# Designing a minibinder for spore protease YyaC

The target is spore protease YyaC from Paenibacillus protaetiae, possibly a single domain of it.

Target sequence: MLHEVIEKVKTDQNGLFAFLELIADGYPDRSAVAFLCIGTDRSTGDSYGPLVGMMLKERGWPNVVGTLEQPCDALSYETAVHSLANAGVIIAVDACLGKPGSTGKYICTPGALKPGEATKAGLPSAGHYSIAGIVGENGPKPYWVLQTASLYQVLQMAKLTADAIERAWGAQPFAAQRETKFQWL

Starting binder sequence: MTEEEEELFAIYIQSIRDMWASRGRAELFDEKVKDPAFMERIKRAFQAYLNGEDVMISAYGGPFRPFR

Here is the predicted structure of the unmutated complex.
């Protein structure tokens, strides 16, 4: 119940780090954690996920799908989810259009972020979390807003996200792995 | 919906179709909107816009990432 998409916590980078720390406590081994970074290289706003993914791969994360070079789109999503089936947890990273004044914040959700509300043919749900970066304001032409989002803002948001992930897992002792894993069931 | 909201929705959905068309996928979009679930995602994203709420691109904005 705490993982429902409809309950969102909107926060700055400090809350993003705190959210990631909670996941890292449950899954301290980086090899158990997968990032599903959803988006495209075809618009600045929709590049937030792929930018995070590219940065994580450059920093040596073992289980990352979705980069600027190889974006995770609708055609590749099912294959990507199946390729991550052995992960203990999947963290989705996605873009969002938000209320006025909220650009630059993050929505952290302890629950599944299912594309299109997951009525498309049997995609399995795993215990997982999501991060949505608010890259622009919602409006009557949402694709245009995604196309024209500030590249500098989106890049800074992606960098802050990758840094928060690195901090959250870089602080974890190796010895907590077994106990933490069972606590996340 | 009111008549004013229907006019806004027409602009809203046309802007999404224009994006699919710019990628050579206008026919796929036209097929996809016949699926009530796909259309419901667009309507929910539109309602979130009218209510001044967040729109999660992958959750409500499925049209930005086309299915086959």
């Amino acid at each position: 119940m705490l993982h429902e998409v409809i309950e969102k916590v909107k926060t700055d980078q400090n809350g993003l780090f705190a959210f990631l720390e909670l996941i890292a406590d449950g899954y301290p081994d980086r090899s158990a954690v997968a990032f599903l970074c959803i988006g495209t290289d075809r618009s600045t706003g929709d590049s937030y996920g792929p930018l995070v993914g590219m940065m994580l791969k450059e920093r040596g994360w073992p289980n990352v799908v979705g980069t600027l070079e190889q974006p995770c789109d609708a055609l590749s999503y099912e294959t990507a989810v199946h390729s991550l089936a052995n992960a203990g947890v999947i963290i989705a990273v996605d873009a969002c259009l938000g209320k006025p004044g909220s650009t630059g914040k993050y929505i952290c959700t302890p629950g599944a972020l299912k594309p299109g509300e997951a009525t498309k043919a049997g995609l399995p749900s795993a215990g997982h979390y999501s991060i949505a970066g608010i890259v622009g304001e919602n409006g009557p032409k949402p694709y245009w807003v995604l196309q024209t989002a500030s590249l500098y803002q989106v890049l800074q948001m992606a960098k802050l996200t990758a840094d928060a992930i690195e901090r959250a897992w870089g602080a974890q002792p190796f010895a907590a792995q077994r106990e933490t894993k069972f606590q996340w069931l | 919906m009111t008549e004013e909201e229907e006019e806004l929705f027409a602009i809203y959905i046309q802007s999404i179709r224009d994006m699919w068309a710019s990628r050579g996928r206008a026919e796929l979009f036209d097929e996809k909107v016949k699926d009530p679930a796909f259309m419901e995602r667009i309507k929910r994203a539109f309602q979130a816009y009218l209510n001044g709420e967040d729109v999660m691109i992958s959750a409500y904005g499925g049209p930005f990432r086309p299915f086959r």

All structures and binding effects described here come from prediction rather than measurement.

1. The design p.Val55Trp/p.Ser58Arg ranks worse than the starting binder, our first reference. Both mutations sit in a binder loop. Trp55 keeps the backbone hydrogen bonding to target Leu97 but loses valine's contact with Asn138. Arg58 trades serine's hydrogen bonds to target Asp94 for one to Ser130, and the binder shifts. The larger side chains may fit this stretch poorly.

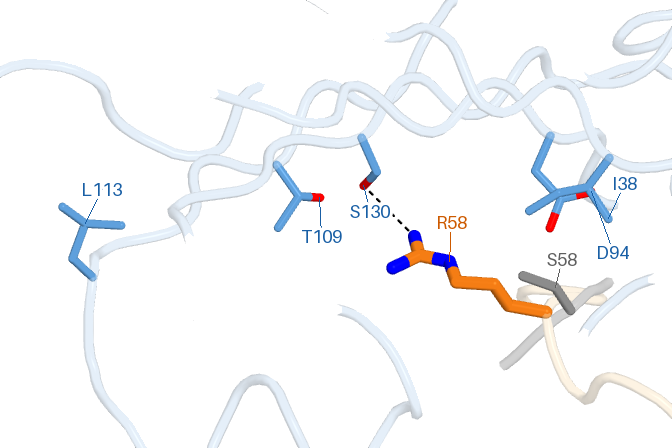
Close-up of p.Ser58Arg near target Asp94 and Ser130, with the old side chain gray, the new one orange and target residues blue. In every panel, a dashed line is a polar contact in that particular model; the text counts only contacts that most of the models share.

2. With p.Tyr49Thr/p.Gly52Asp, the binder is a far poorer predicted binder, and the model cannot place it reliably. In the reference, Tyr49 on the third helix lies against target Asn138, Gly139 and Pro140, while loop residue Gly52 only grazes target Lys99. Losing the aromatic surface or glycine's backbone freedom could each explain the result.

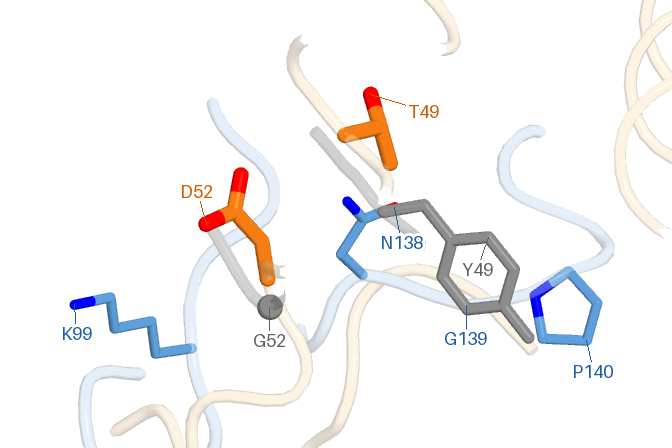
p.Tyr49Thr/p.Gly52Asp laid onto the earlier pose, beside target Lys99, Asn138, Gly139 and Pro140.

3. On its own, p.Tyr60Lys underperforms in silico. The loop tyrosine has no stable partner, whereas lysine reaches target Tyr77 and forms a salt bridge with Glu78. But the binder moves, and its Ser58 loses its hydrogen bonds to target Asp94. The new charge pair may not repay that loss.

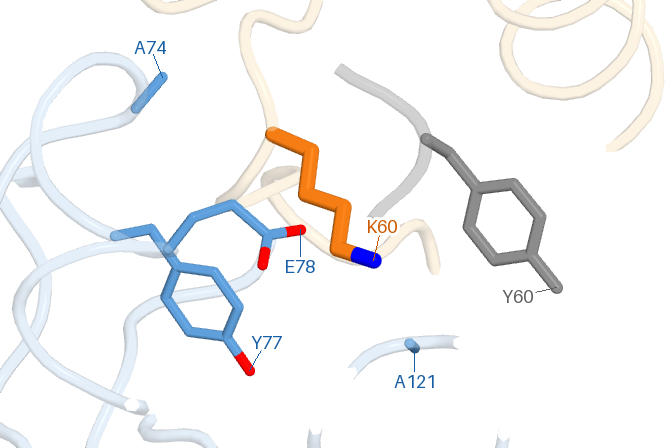
p.Tyr60Lys near target Tyr77 and Glu78, with the old binder laid onto the new pose.

4. The pair p.Lys32His/p.Tyr60Leu is predicted to be harmless, ranking about level with the reference, which stays. Neither position 32, on the second helix, nor position 60 holds a steady target contact before or after. That probably explains the tolerance, although binder Asp54 and Phe64 lose contact with target Cys96 and Tyr143, respectively.

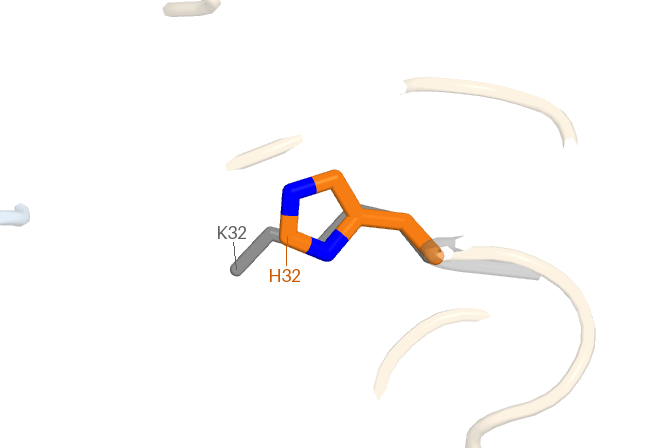
p.Lys32His, with the old binder laid onto the new pose and no target residue close enough to draw.

5. Combining p.Tyr12Asp/p.Phe67Tyr makes binding far less likely, by the model, and no dependable complex emerges. Tyr12, on the binder's first helix, normally rests against target Pro140 and Pro142, while Phe67 near the tail has no consistent contact. Replacing a ring on those prolines with a small charged group is the likelier problem, though the mutations are not separated.

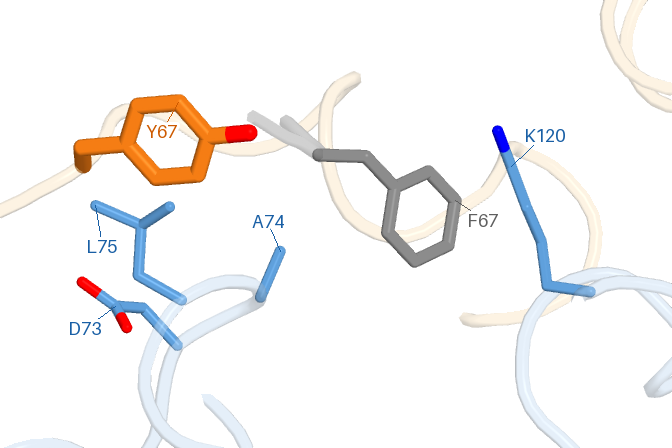
p.Phe67Tyr laid onto the earlier pose, near target Asp73, Ala74 and Leu75.

6. The design p.Asp54Ala/p.Phe64Met ranks worse. Asp54, in the binder's loop, forms a salt bridge with target Lys10, hydrogen-bonds to the Lys99 backbone and contacts Cys96, Gly98 and Ile107. Alanine can only skim this site. Met64 keeps phenylalanine's contact with target Pro142 but gives up Tyr143 and Leu146, so both mutations thin the interface.

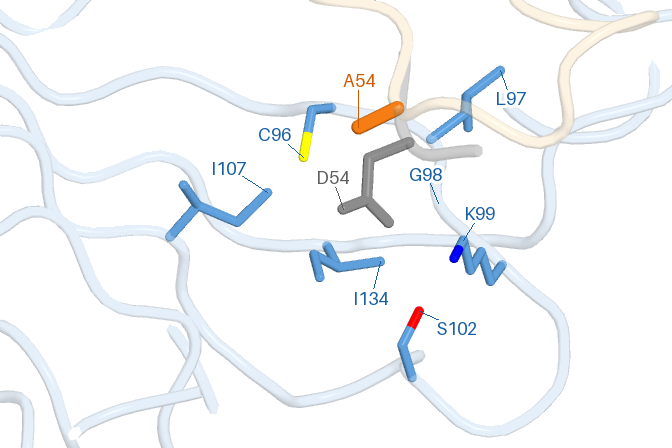
p.Asp54Ala among target Cys96, Gly98, Lys99 and Ile107.

7. Next, p.Arg44Met/p.Pro66Trp is predicted to be harmful. On the third helix, Met44 replaces a faint contact with target Glu117 by packing against Ala118. Loop residue Trp66 reaches target Arg42, where proline had no steady partner, and binder Arg68 gains a salt bridge with target Asp41. Binder Asp54 loses target Cys96, but the contacts mostly improve and do not explain the outcome.

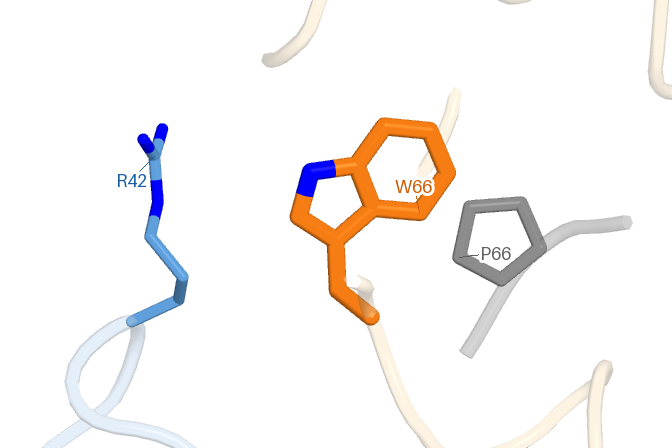
p.Pro66Trp beside target Arg42, with the old binder laid onto the new pose.

8. The mutations p.Tyr49Trp/p.Ile57Phe give a poorer predicted binder. Trp49 covers the same target residues as tyrosine, Asn138 to Pro140. Ile57, however, pairs its backbone with target Ala95 and nestles against Ala95, Leu97 and Leu146, and Phe57 retains only Leu146. The ring may be too bulky to let the binder's loop lie along the target strand.

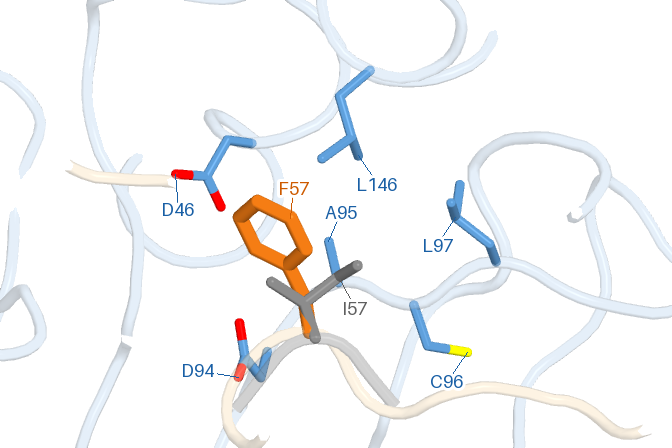
p.Ile57Phe near target Ala95, Leu97 and Leu146.

9. The design p.Tyr12His/p.Ser15Asp outperforms the reference in silico and replaces it. His12 keeps a ring against target Pro142 and hydrogen-bonds to the Pro140 backbone. One helical turn along, Asp15 retains serine's contact with target Lys141, adds Tyr143, and hydrogen-bonds to the backbone of Tyr143 and Trp144. These lie at the start of a target helix, where free backbone NH groups typically suit a carboxylate. Binder Leu8 and Ile11 also join the interface. Either mutation, or both, could supply the gain.

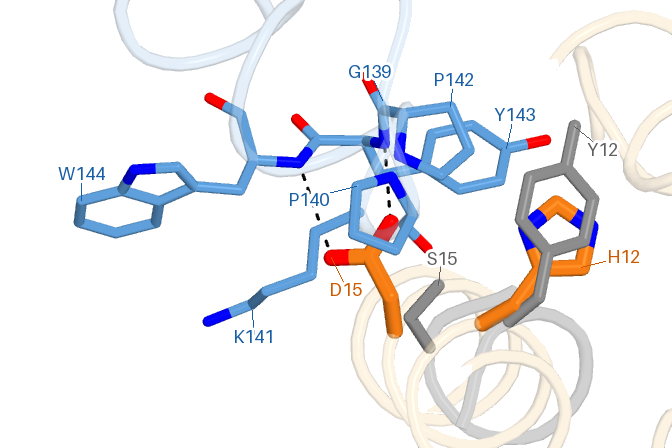
p.Tyr12His/p.Ser15Asp along target residues Gly139 to Trp144.

10. Applied to this new reference, p.Tyr60Lys ranks worse. Tyrosine only brushes target Gly116, and lysine meets Tyr77, this time without a salt bridge. Binder Ser58 again loses a hydrogen bond to target Asp94, and Met56 loses contact with it too. Reaching toward Tyr77 appears to disturb the loop's seating.

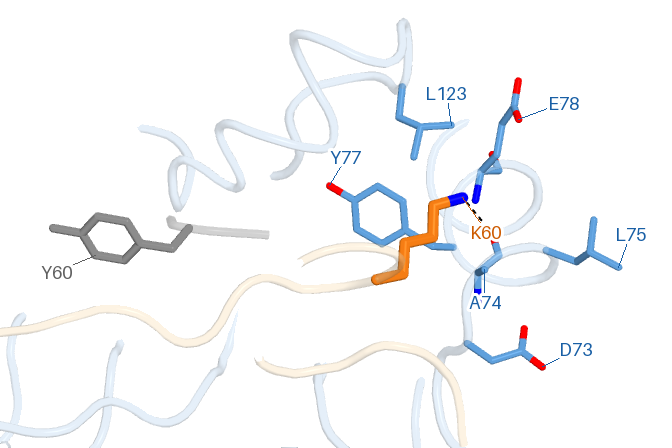
p.Tyr60Lys near target Tyr77 and Glu78, with the old binder laid onto the new pose.

11. The pair p.Asp15Pro/p.Gly52Ala is predicted to be very harmful, leaving the binder without a trustworthy placement. Proline cannot make aspartate's hydrogen bonds to target Tyr143 and Trp144, and it tends to distort helices. Alanine may also strain the loop at Gly52, which has only a glancing contact with target Lys99.

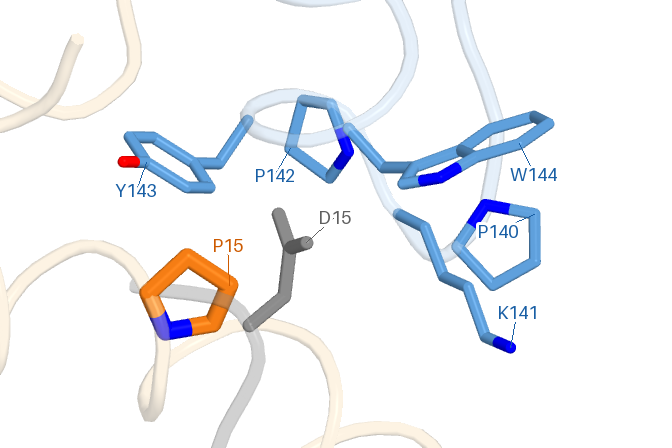
p.Asp15Pro beside target Lys141, Tyr143 and Trp144.

12. The single mutation p.Ser22Asp yields a better predicted binder, which becomes the reference. Serine on the first helix hardly reaches target Arg42. Aspartate forms a salt bridge with it and both hydrogen-bonds to and rests against target Tyr143. The binder settles differently, and its Arg65 loses a salt bridge to target Asp94, but the charge match at Arg42 seems to outweigh that.

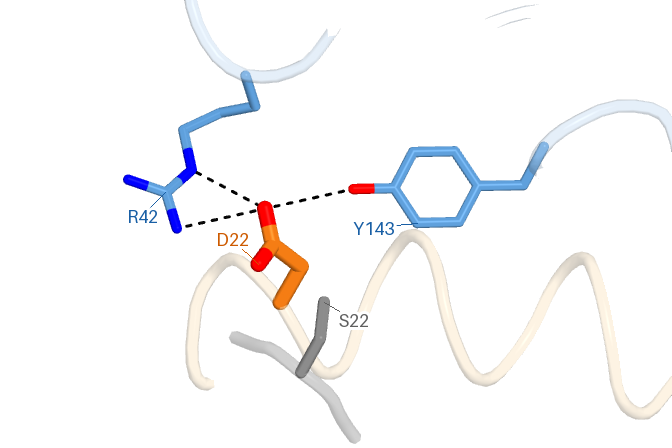
p.Ser22Asp with target Arg42 and Tyr143.

13. With p.Asp18Glu/p.Asp54Glu, the ranking is essentially unchanged and the reference stays. Position 18, on the first helix, remains marginal to target Tyr143. Glu54 preserves the salt bridge to target Lys10 and the Ile107 contact, gaining Cys96 while losing Gly98 and the Lys99 hydrogen bond. Charge may matter more here than exact length.

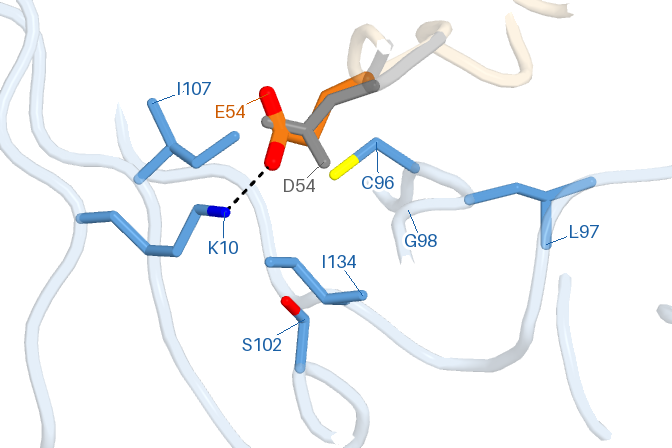
p.Asp54Glu near target Lys10, Cys96 and Ile107.

14. The design p.Arg23Glu/p.Tyr60Lys ranks better and is carried forward as the reference. Arg23, on the first helix, sits against target Arg42, a like charge. Glutamate removes that pairing, though it lies near another like charge, target Asp73. Lys60 gives up tyrosine's contact with target Pro142 and finds no steady partner. As the binder repositions, its Met19, Ser58 and Phe64 gain target Leu146, Ile38 and Pro142, respectively. Since p.Tyr60Lys alone ranked worse on earlier references, Glu23 is the more plausible contributor, but it is never tested alone.

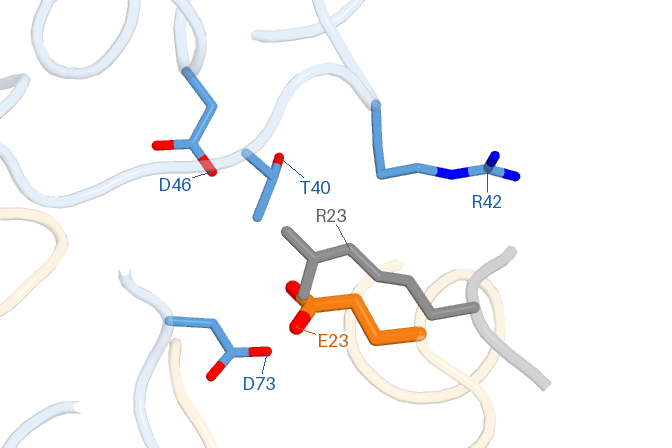
p.Arg23Glu near target Arg42 and Asp73.

15. The combination p.Asp22Arg/p.Gly52Ser underperforms the reference by a wide margin in silico. Arg22 hydrogen-bonds to the target's Arg42 backbone and touches Gln147, but aspartate's salt bridge and Tyr143 interactions disappear. Binder Glu23 takes up a salt bridge with Arg42, apparently without compensating. Ser52, like glycine, only grazes target Lys99, so any cost there may lie in loop shape.

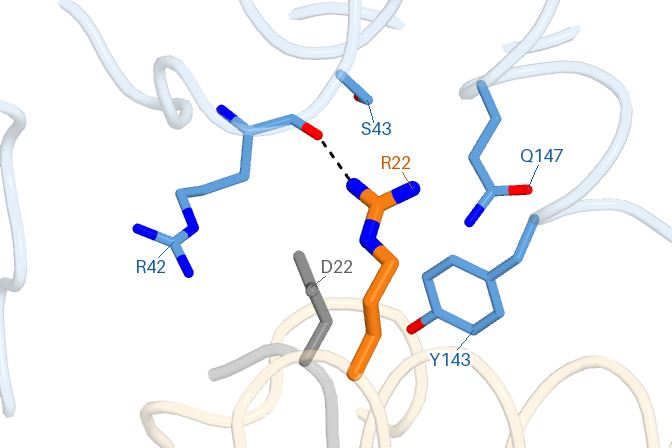
p.Asp22Arg near target Arg42, Tyr143 and Gln147.

The best overall is design 14, carrying p.Tyr12His/p.Ser15Asp/p.Ser22Asp/p.Arg23Glu/p.Tyr60Lys. It ranks far better than the start, with a confidently predicted interface.

Final binder sequence: MTEEEEELFAIHIQDIRDMWADEGRAELFDEKVKDPAFMERIKRAFQAYLNGEDVMISAKGGPFRPFR

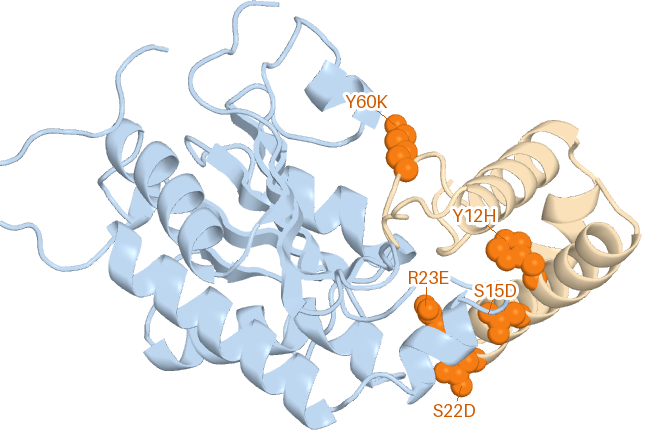
The final complex, with the target pale blue, the binder pale orange and side chains that differ from the start as orange spheres.

The predictions favor a first helix that follows the target's Pro140 to Trp144 stretch and reaches Arg42. That means a ring such as histidine at binder position 12, aspartate at 15 for the target backbone, methionine at 19 against Tyr143 and Leu146, and aspartate at 22 for Arg42. Glutamate appears preferable to arginine at 23.

Elsewhere on the binder, they favor an aromatic at 49 over target Asn138 to Pro140 and an acid at 54 for Lys10. Val55 and Ile57 pair their backbones with target Leu97 and Ala95, Ser58 hydrogen-bonds to Asp94, Phe64 covers Pro142, and Arg65 meets Asp46 and Asp94.

They argue against bulky replacements at binder positions 55, 57 and 58, proline at 15 and positive charge facing target Arg42. Gly52 is best kept, since every design replacing it ranks far worse, though always alongside another mutation. Extra contacts from positions 44, 60 or 66 bring no predicted benefit in the designs that make them.